Reshaping an antibody against the sulfur carrier ThiS

ThiS is a small bacterial protein that carries sulfur for thiamine biosynthesis. The site addressed here was a face of beta strands, their neighbouring loops and the flexible C-terminal tail.

Target sequence: MTVNGDPRDVPADCTVATVVAEAGVAPDERGVAVAVDGDVVPRSRWAATPLNPEARVEVLRATAGG

Starting antibody Fv: VH: EVQLVESGPGLVQPSQSLSITCTVSGFSGKYYFDHWVRQSPGKGLEWLGVILMSEEKLYNAAFISRLSITKDNSKSQVFFKMNSLQPNDTAVYYCDRAGFSKDNMEYWGQGTLVTVSA VL: DVLMTQSPLSLPVSLGDQASISCRSSQTVLYNGSNNNLEWYLQKPGQSPKLLIYKVSNRYYGVPDRFSGSGSGTDFTLKISRVEAEDLGVYYCFQYSTNPFTFGGGTKLEIK

A model of the two together, with the target as the first chain:
């Protein structure tokens, strides 16, 4: 799995919410978007979206810029 | 060619609402942020807020009580609404798309002047 | 709010001169422990701002190598090694580390 292009090891039952937290996003932080393999995952689905070992995850923060 | 075009009312009466539409053409990226910025002689450049391609939003706290940014991805349009305008809201309003792809591409509209009568 | 203070406010130059523009932030401009959420823009008369430098020191596409950015923490500098007529206008620094994202007040580069 990659997060913003960086290789990451995935634990069992890893979700989008897990990766977002590990990226240092605070639980109430706004201005954050996530895409998995090019597809946007809305915030309401982060906890319910599982990730496979081959996933390409982008965590996009307004405070990180492009 | 990527183009951003702001379309707004020009003149607004005090206490009225402002609505501006930013129409984006020629953009092919998947990951991007749409910012709104205004410029006035007295206050210079002010960042107002951003909407992400996911429709997640972040607003400047000074404007959050009267500002709404929304979008329609099917039309490639971003909508800016601000309530309760006063003469010191007179400014040129810009939309600005920042790509989040490997190239960090950024595109500004030419801006639209909004005048709030005194 | 993070206050971005630029100096000088006006910088008159002759063509071919070196120019140096300062931007100081009231708080450290950091991302992931590095100073990298600082940009420089040029606004020419009648135009919208255009990105020149991103992440302190990286030139945007099409920006000539006579432009260089440097700095860290709270102190940032834009240098133009040999000013050309196309470089005239108002330069703004911009931070997007802390909401609200804020611009400097501008530095006008003009012919003396």
């Amino acid at each position: 799995m990659t997060v913003n292009g960086d290789p990451r090891d995935v634990p069992a039952d890893c979700t989008v919410a897990t990766v977002v937290a590990e990226a240092g996003v605070a639980p109430d932080e706004r201005g954050v978007a996530v895409a998995v393999d090019g597809d946007v995952v809305p915030r309401s689905r982060w906890a319910a979206t599982p990730l496979n070992p081959e996933a390409r995850v982008e965590v996009l923060r307004a405070t990180a810029g492009g | 060619e990527v183009q951003l075009v702001e379309s707004g009312p020009g003149l607004v009466q005090p206490s009225q609402s402002l609505s501006i539409t930013c129409t984006v053409s020629g953009f092919s990226g998947k990951y991007y942020f749409d910012h709104w910025v205004r410029q006035s002689p007295g206050k210079g450049l002010e960042w107002l807020g951003v909407i992400l391609m996911s429709e997640e939003k972040l607003y400047n706290a000074a404007f959050i009580s009267r500002l709404s940014i929304t979008k329609d991805n099917s039309k490639s349009q971003v909508f800016f609404k601000m309530n309760s305008l006063q003469p010191n809201d007179t400014a040129v309003y810009y939309c600005d798309r920042a790509g989040f792809s490997k190239d960090n591409m950024e595109y500004w509209g030419q801006g639209t002047l909004v005048t709030v009568s005194a | 709010d993070v206050l971005m203070t630029q100096s000088p406010l006006s910088l008159p130059v002759s063509l071919g001169d070196q120019a140096s523009i300062s931007c100081r932030s009231s708080q450290t401009v950091l991302y992931n422990g590095s100073n990298n959420n600082l940009e420089w823009y040029l606004q020419k008369p009648g135009q919208s701002p255009k990105l020149l430098i991103y992440k302190v020191s990286n030139r945007y596409y099409g920006v000539p190598d006579r432009f260089s950015g440097s700095g860290s923490g709270t102190d940032f500098t834009l240098k133009i090694s040999r000013v050309e007529a196309e470089d005239l206008g108002v330069y703004y620094c911009f931070q997007y580390s802390t909401n609200p994202f804020t611009f400097g007040g501008g530095t006008k580069l003009e012919i003396k």

Residues are numbered sequentially along each chain, not by an antibody convention. All structures and binding effects below were computed, and none was observed experimentally. Each mutant was built on and compared with the incumbent, the best design up to that point.

1. The first mutant put histidine in place of heavy-chain Lys30, which grazed target Gly38, and leucine in place of heavy-chain Tyr31, which lay against Ala35, Gly38, Glu58 and Leu60. It was predicted to bind more weakly. No reliable pose emerged, though losing a broad aromatic contact was a plausible cause.

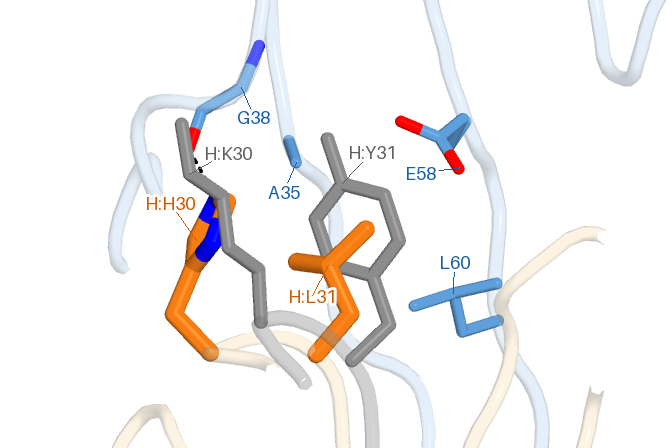
Heavy-chain Lys30 to histidine and Tyr31 to leucine near Ala35, Gly38, Glu58 and Leu60, with old side chains gray, new ones orange and target residues blue. Throughout, dashed lines are the polar contacts of just the one model drawn; the text counts only contacts that most of the models share.

2. Asparagine went in place of heavy-chain Glu56, which bonded to target Arg43 and the Gly31 backbone, and proline in place of heavy-chain Phe100, which touched Leu60, Gly65 and Gly66. Predicted binding was far weaker, with no trustworthy pose. Losing either the salt bridge or the aromatic ring could have been responsible.

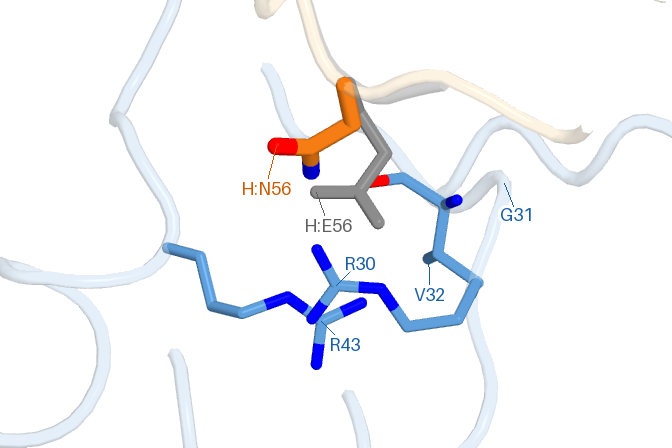
Heavy-chain Glu56 to asparagine, with target Arg30, Gly31, Val32 and Arg43.

3. Proline was tried in place of heavy-chain Met53, which contacted target Ala33, Val40 and Leu60. The light chain received lysine in place of Gly33, which had no steady contact, and tyrosine in place of Phe101, which touched Ala62 and Thr63. This mutant was predicted to bind more tightly and became the incumbent. The pose shifted: Pro53 rested on Ala33 and Leu60, heavy-chain Lys30 hydrogen-bonded to the Gly38 backbone, and neither new light-chain residue held a contact. Proline may have stiffened its loop, but its contribution was not isolated.

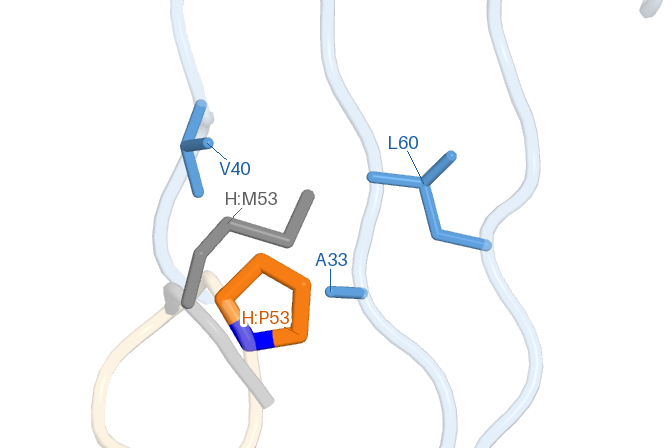
Heavy-chain Met53 to proline, with target Ala33, Val40 and Leu60.

4. The heavy chain took methionine in place of His35 and tyrosine in place of Ala98; both originals brushed target Ala64, and Ala98 also Thr63. The prediction was for much weaker binding. Met35 made no lasting contact, while Tyr98 met Thr63 and Ala64 and bonded to the Gly65 backbone. These added contacts did not explain the loss, though the ring may have crowded the tail.

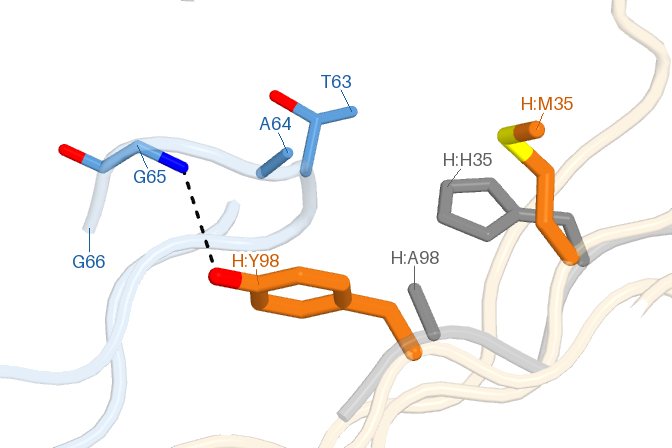
Heavy-chain Ala98 to tyrosine and His35 to methionine, with target Thr63 through Gly66.

5. Histidine was put in place of heavy-chain Phe100, then against target Val59 and Leu60, and aspartate in place of light-chain Tyr31, which packed against and hydrogen-bonded to Arg61. Predicted binding hardly changed, and the incumbent stayed. His100 kept Leu60, perhaps because it too had a flat ring, while Asp31 let go of Arg61.

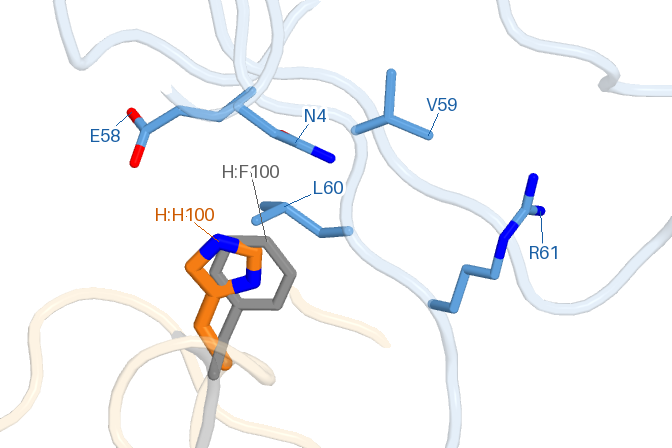
Heavy-chain Phe100 to histidine, with target Asn4 and Glu58 through Arg61.

6. This mutant had glutamate in place of heavy-chain Phe33, which covered target Leu60, Arg61 and Ala62, and leucine in place of light-chain Tyr96, which skimmed Ala62 and Thr63. It was predicted to bind far more weakly and could not be placed with confidence. Burying a charge against nonpolar surface was the likelier problem.

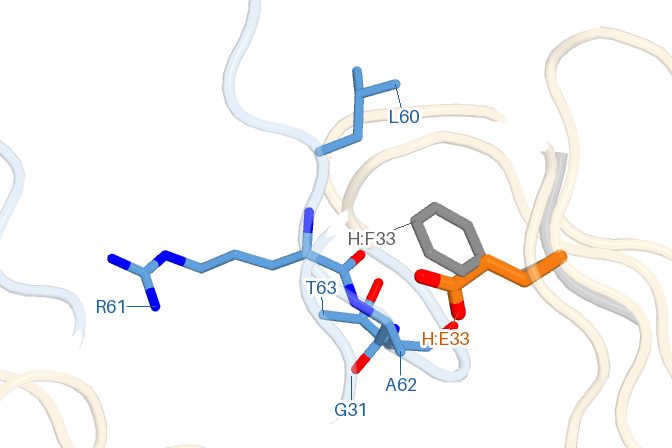
Heavy-chain Phe33 to glutamate, with target Gly31 and Leu60 through Thr63.

7. Valine in place of heavy-chain Ala98 was paired with glycine in place of light-chain Tyr96, both originals lying at the edge of contact near target Thr63. Tighter binding was predicted, making this the incumbent. In a shifted pose, Val98 pressed on Thr63, Gly96 only grazed it, and heavy-chain His35 bonded to the Ala62 backbone. Removing a large ring while adding modest bulk nearby may have seated the tail better.

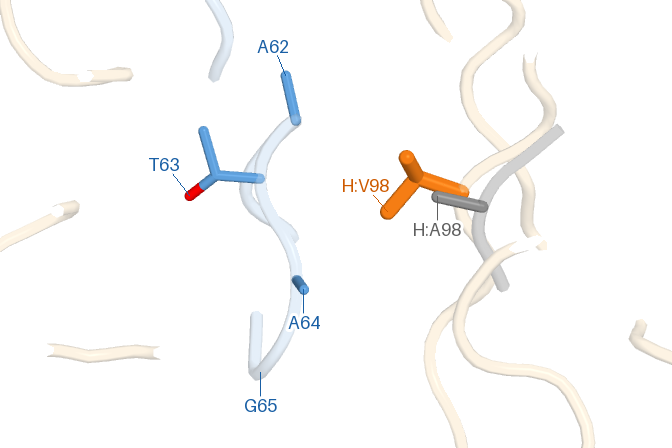
Heavy-chain Ala98 to valine, with target Ala62 through Gly65.

8. Phenylalanine went in place of heavy-chain His35, the partner of the target's Ala62 backbone. The light chain took tyrosine in place of Asn32, which touched Gly24, and leucine in place of Lys55, which bonded to the Gly65 backbone. The mutant was expected to bind more weakly. Tyr32 reached Ala23 and Arg61, but both backbone hydrogen bonds vanished, probably a poor trade, since neither nonpolar replacement could donate one.

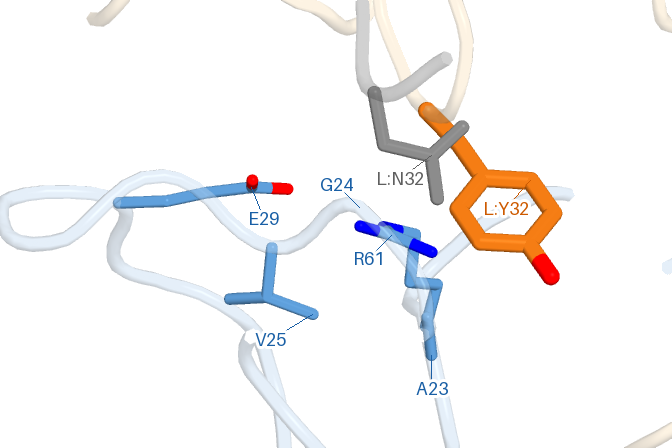
Light-chain Asn32 to tyrosine, with target Ala23, Gly24, Val25, Glu29 and Arg61.

9. The light chain received arginine in place of Asn37, which hydrogen-bonded to target Thr63, and threonine in place of Gly96, which brushed the same residue. Binding was predicted to be about the same, so the incumbent stood. Thr96 packed against Thr63, and Arg37 bonded to Thr63 and the Gly66 backbone, but repulsion from nearby target Arg61 may have cancelled those gains.

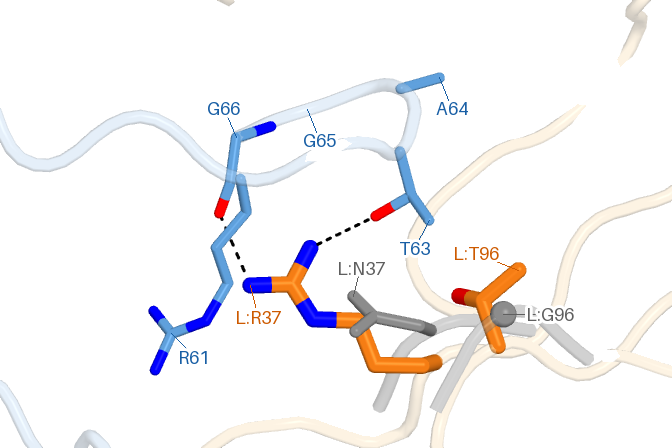
Light-chain Asn37 to arginine and Gly96 to threonine, with target Arg61 and Thr63 through Gly66.

10. Aspartate was introduced in place of heavy-chain Ser54, which grazed target Val40, and leucine in place of light-chain Asn37, the partner of Thr63. The pair was predicted to bind more tightly and was carried forward. Asp54 met Pro42 and bonded to the Arg43 backbone, and Leu37 lay along Arg61. Heavy-chain Lys30 left Gly38 for a salt bridge with Asp39, while heavy-chain Tyr31 bonded to the Val40 backbone. Carboxylates suit exposed backbone amides and leucine suits arginine's hydrocarbon stem, so either substitution could have helped.

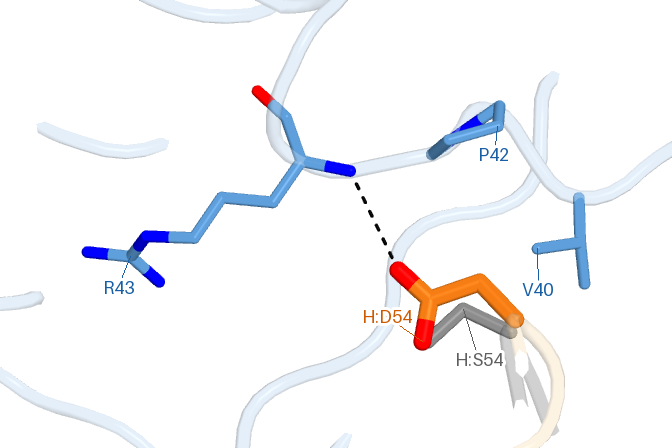
Heavy-chain Ser54 to aspartate, with target Val40, Pro42 and Arg43.

11. The heavy chain took aspartate in place of Leu52, which rested on target Gly31 and Val32, and glutamate in place of Lys57, which had no regular partner. Modelled binding weakened. Asp52 only skimmed Val32, Glu57 grazed Arg30, and the bonds to Asp39 and Val40 disappeared. A carboxylate probably suited this nonpolar patch poorly.

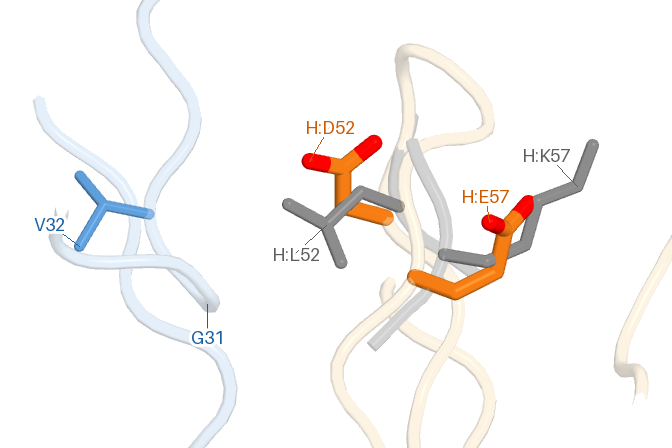
Heavy-chain Leu52 to aspartate and Lys57 to glutamate, with target Gly31 and Val32.

12. Glycine went in place of heavy-chain Val98, by then lightly touching target Ala62, Thr63 and Ala64. The light chain took methionine in place of Asn32, which brushed Ala23 and Gly24, and isoleucine in place of Leu37, which lay on Arg61. This combination was predicted to bind more weakly. Gly98 lost the tail, Met32 added nothing, and Ile37 touched Thr63 instead of Arg61. A cavity at 98 or the altered branching at 37 could have been the cost.

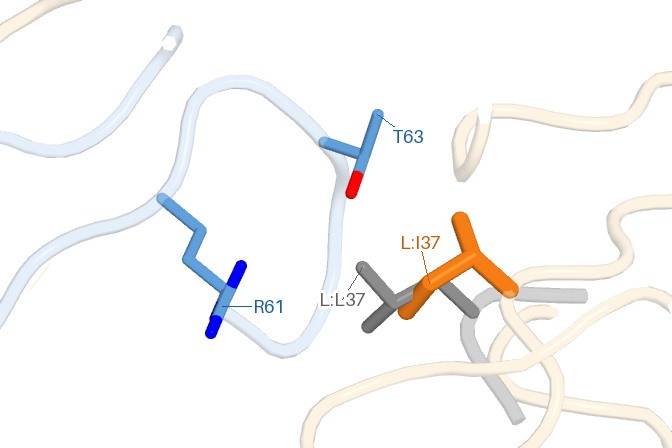
Light-chain Leu37 to isoleucine, with target Arg61 and Thr63.

13. The heavy chain received leucine in place of Pro53, which contacted target Ala33 and Val40, aspartate in place of Glu56, now paired with Arg30, and arginine in place of Glu106, which grazed Ala64. Weaker binding was predicted. Asp56 kept the salt bridge and Arg106 stayed peripheral, but Leu53 lost Ala33, the pose moved, and the bonds to Asp39 and Val40 broke. Proline's compact shape may have fitted better.

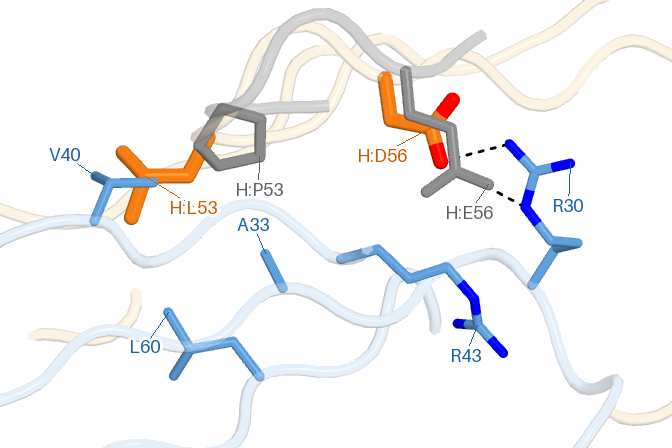
Heavy-chain Pro53 to leucine and Glu56 to aspartate, with target Arg30, Ala33, Val40, Arg43 and Leu60.

14. Asparagine stood in place of heavy-chain Leu58, which lay on target Arg30, and aspartate in place of light-chain Tyr31, which lay on Arg61. The mutant was predicted to bind much more weakly. Both arginine contacts survived, but the bonds to Asp39 and Val40 did not. Small polar groups may have covered the arginine stems less well, although the same aspartate had been tolerated in mutant 5, in a different background.

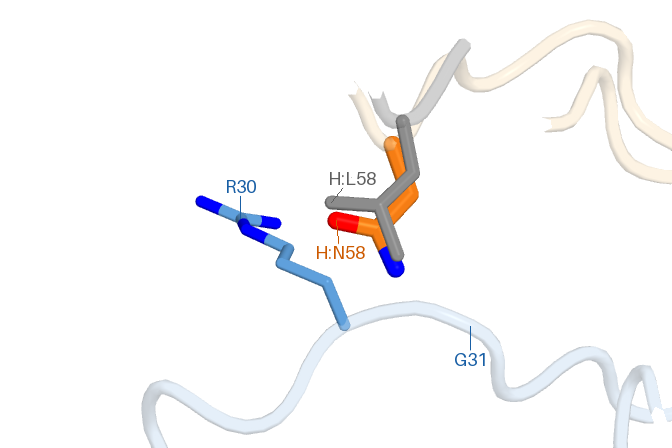
Heavy-chain Leu58 to asparagine, with target Arg30 and Gly31.

15. The heavy chain took tryptophan in place of Asp54, which engaged target Pro42 and the Arg43 backbone, and glutamate in place of Leu58, the neighbour of Arg30. Computed binding was far weaker, and no dependable pose was found. Tryptophan's bulk, the lost hydrogen bond or the lost leucine packing could each have contributed.

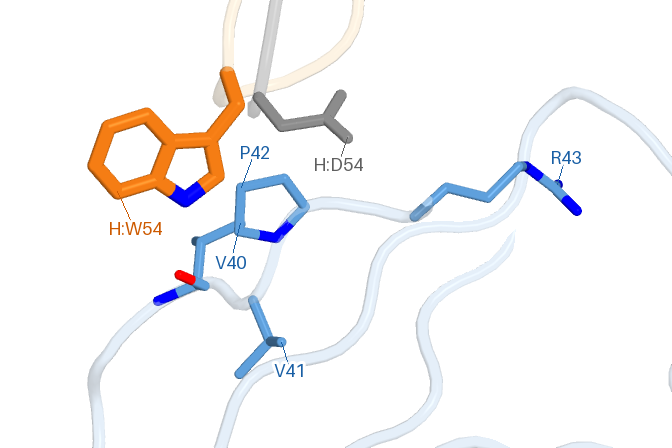
Heavy-chain Asp54 to tryptophan, with target Val40 through Arg43.

16. Aspartates went in place of heavy-chain Leu52, on target Gly31 and Val32, and light-chain Tyr31, on Arg61. Predicted binding fell sharply. Asp52 made only glancing contact with Val32 and Ala33, Asp31 still touched Arg61, and the bonds to Asp39 and Val40 were lost again. The drop exceeded that of mutant 11, which shared Asp52, suggesting that the light-chain tyrosine mattered in this background.

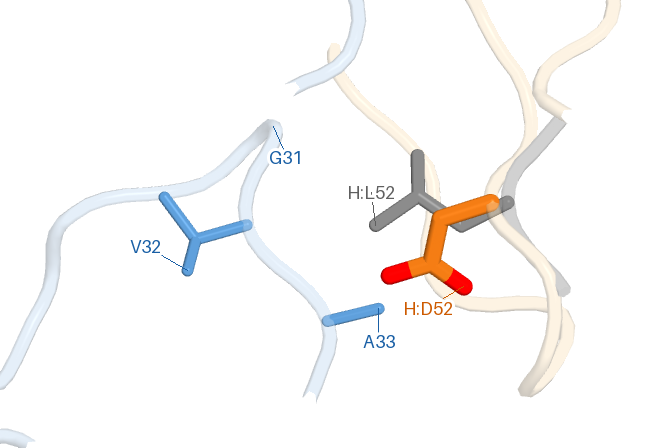
Heavy-chain Leu52 to aspartate, with target Gly31, Val32 and Ala33.

The best design was mutant 10, confidently modelled and predicted to bind far more tightly than the start. It carried heavy-chain Pro53, Asp54 and Val98 and light-chain Lys33, Leu37, Gly96 and Tyr101.

Final sequence: VH: EVQLVESGPGLVQPSQSLSITCTVSGFSGKYYFDHWVRQSPGKGLEWLGVILPDEEKLYNAAFISRLSITKDNSKSQVFFKMNSLQPNDTAVYYCDRVGFSKDNMEYWGQGTLVTVSA VL: DVLMTQSPLSLPVSLGDQASISCRSSQTVLYNKSNNLLEWYLQKPGQSPKLLIYKVSNRYYGVPDRFSGSGSGTDFTLKISRVEAEDLGVYYCFQGSTNPYTFGGGTKLEIK

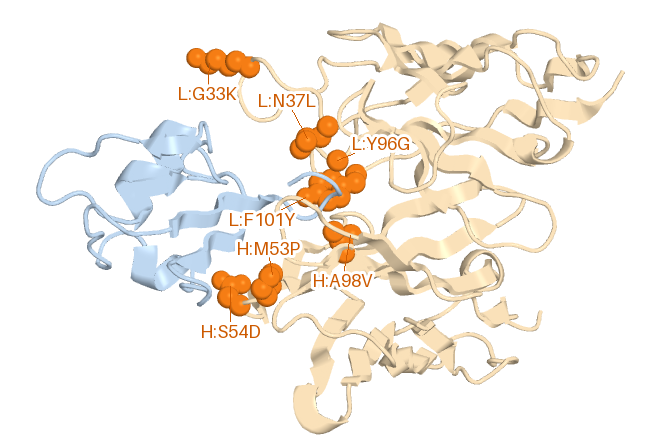
The final complex, with the target pale blue, the binder pale orange and side chains that differ from the start as orange spheres.

Because substitutions always came in groups, the lessons for single positions remained inferences. On the target's strands, the predictions favored rings at heavy-chain 33 and 100, leucine at 52 and compact proline at 53. Along the stretch from Asp39 to Arg43, they favored heavy-chain Lys30 for a salt bridge, with Tyr31 and Asp54 for backbone hydrogen bonds. Target Arg30 was best met by an acid at heavy-chain 56 and leucine at 58, and Arg61 by light-chain Tyr31 and Leu37. The tail suited hydrogen-bonding partners, namely heavy-chain His35 and light-chain Glu39 and Lys55, with modest side chains at heavy-chain 98 and light-chain 96.

The predictions argued against acids on the nonpolar face at heavy-chain 33 and 52, large rings at heavy-chain 54 and 98, nonpolar replacements for the tail's hydrogen-bond donors, and giving up packing against the arginines merely to offer them an opposite charge.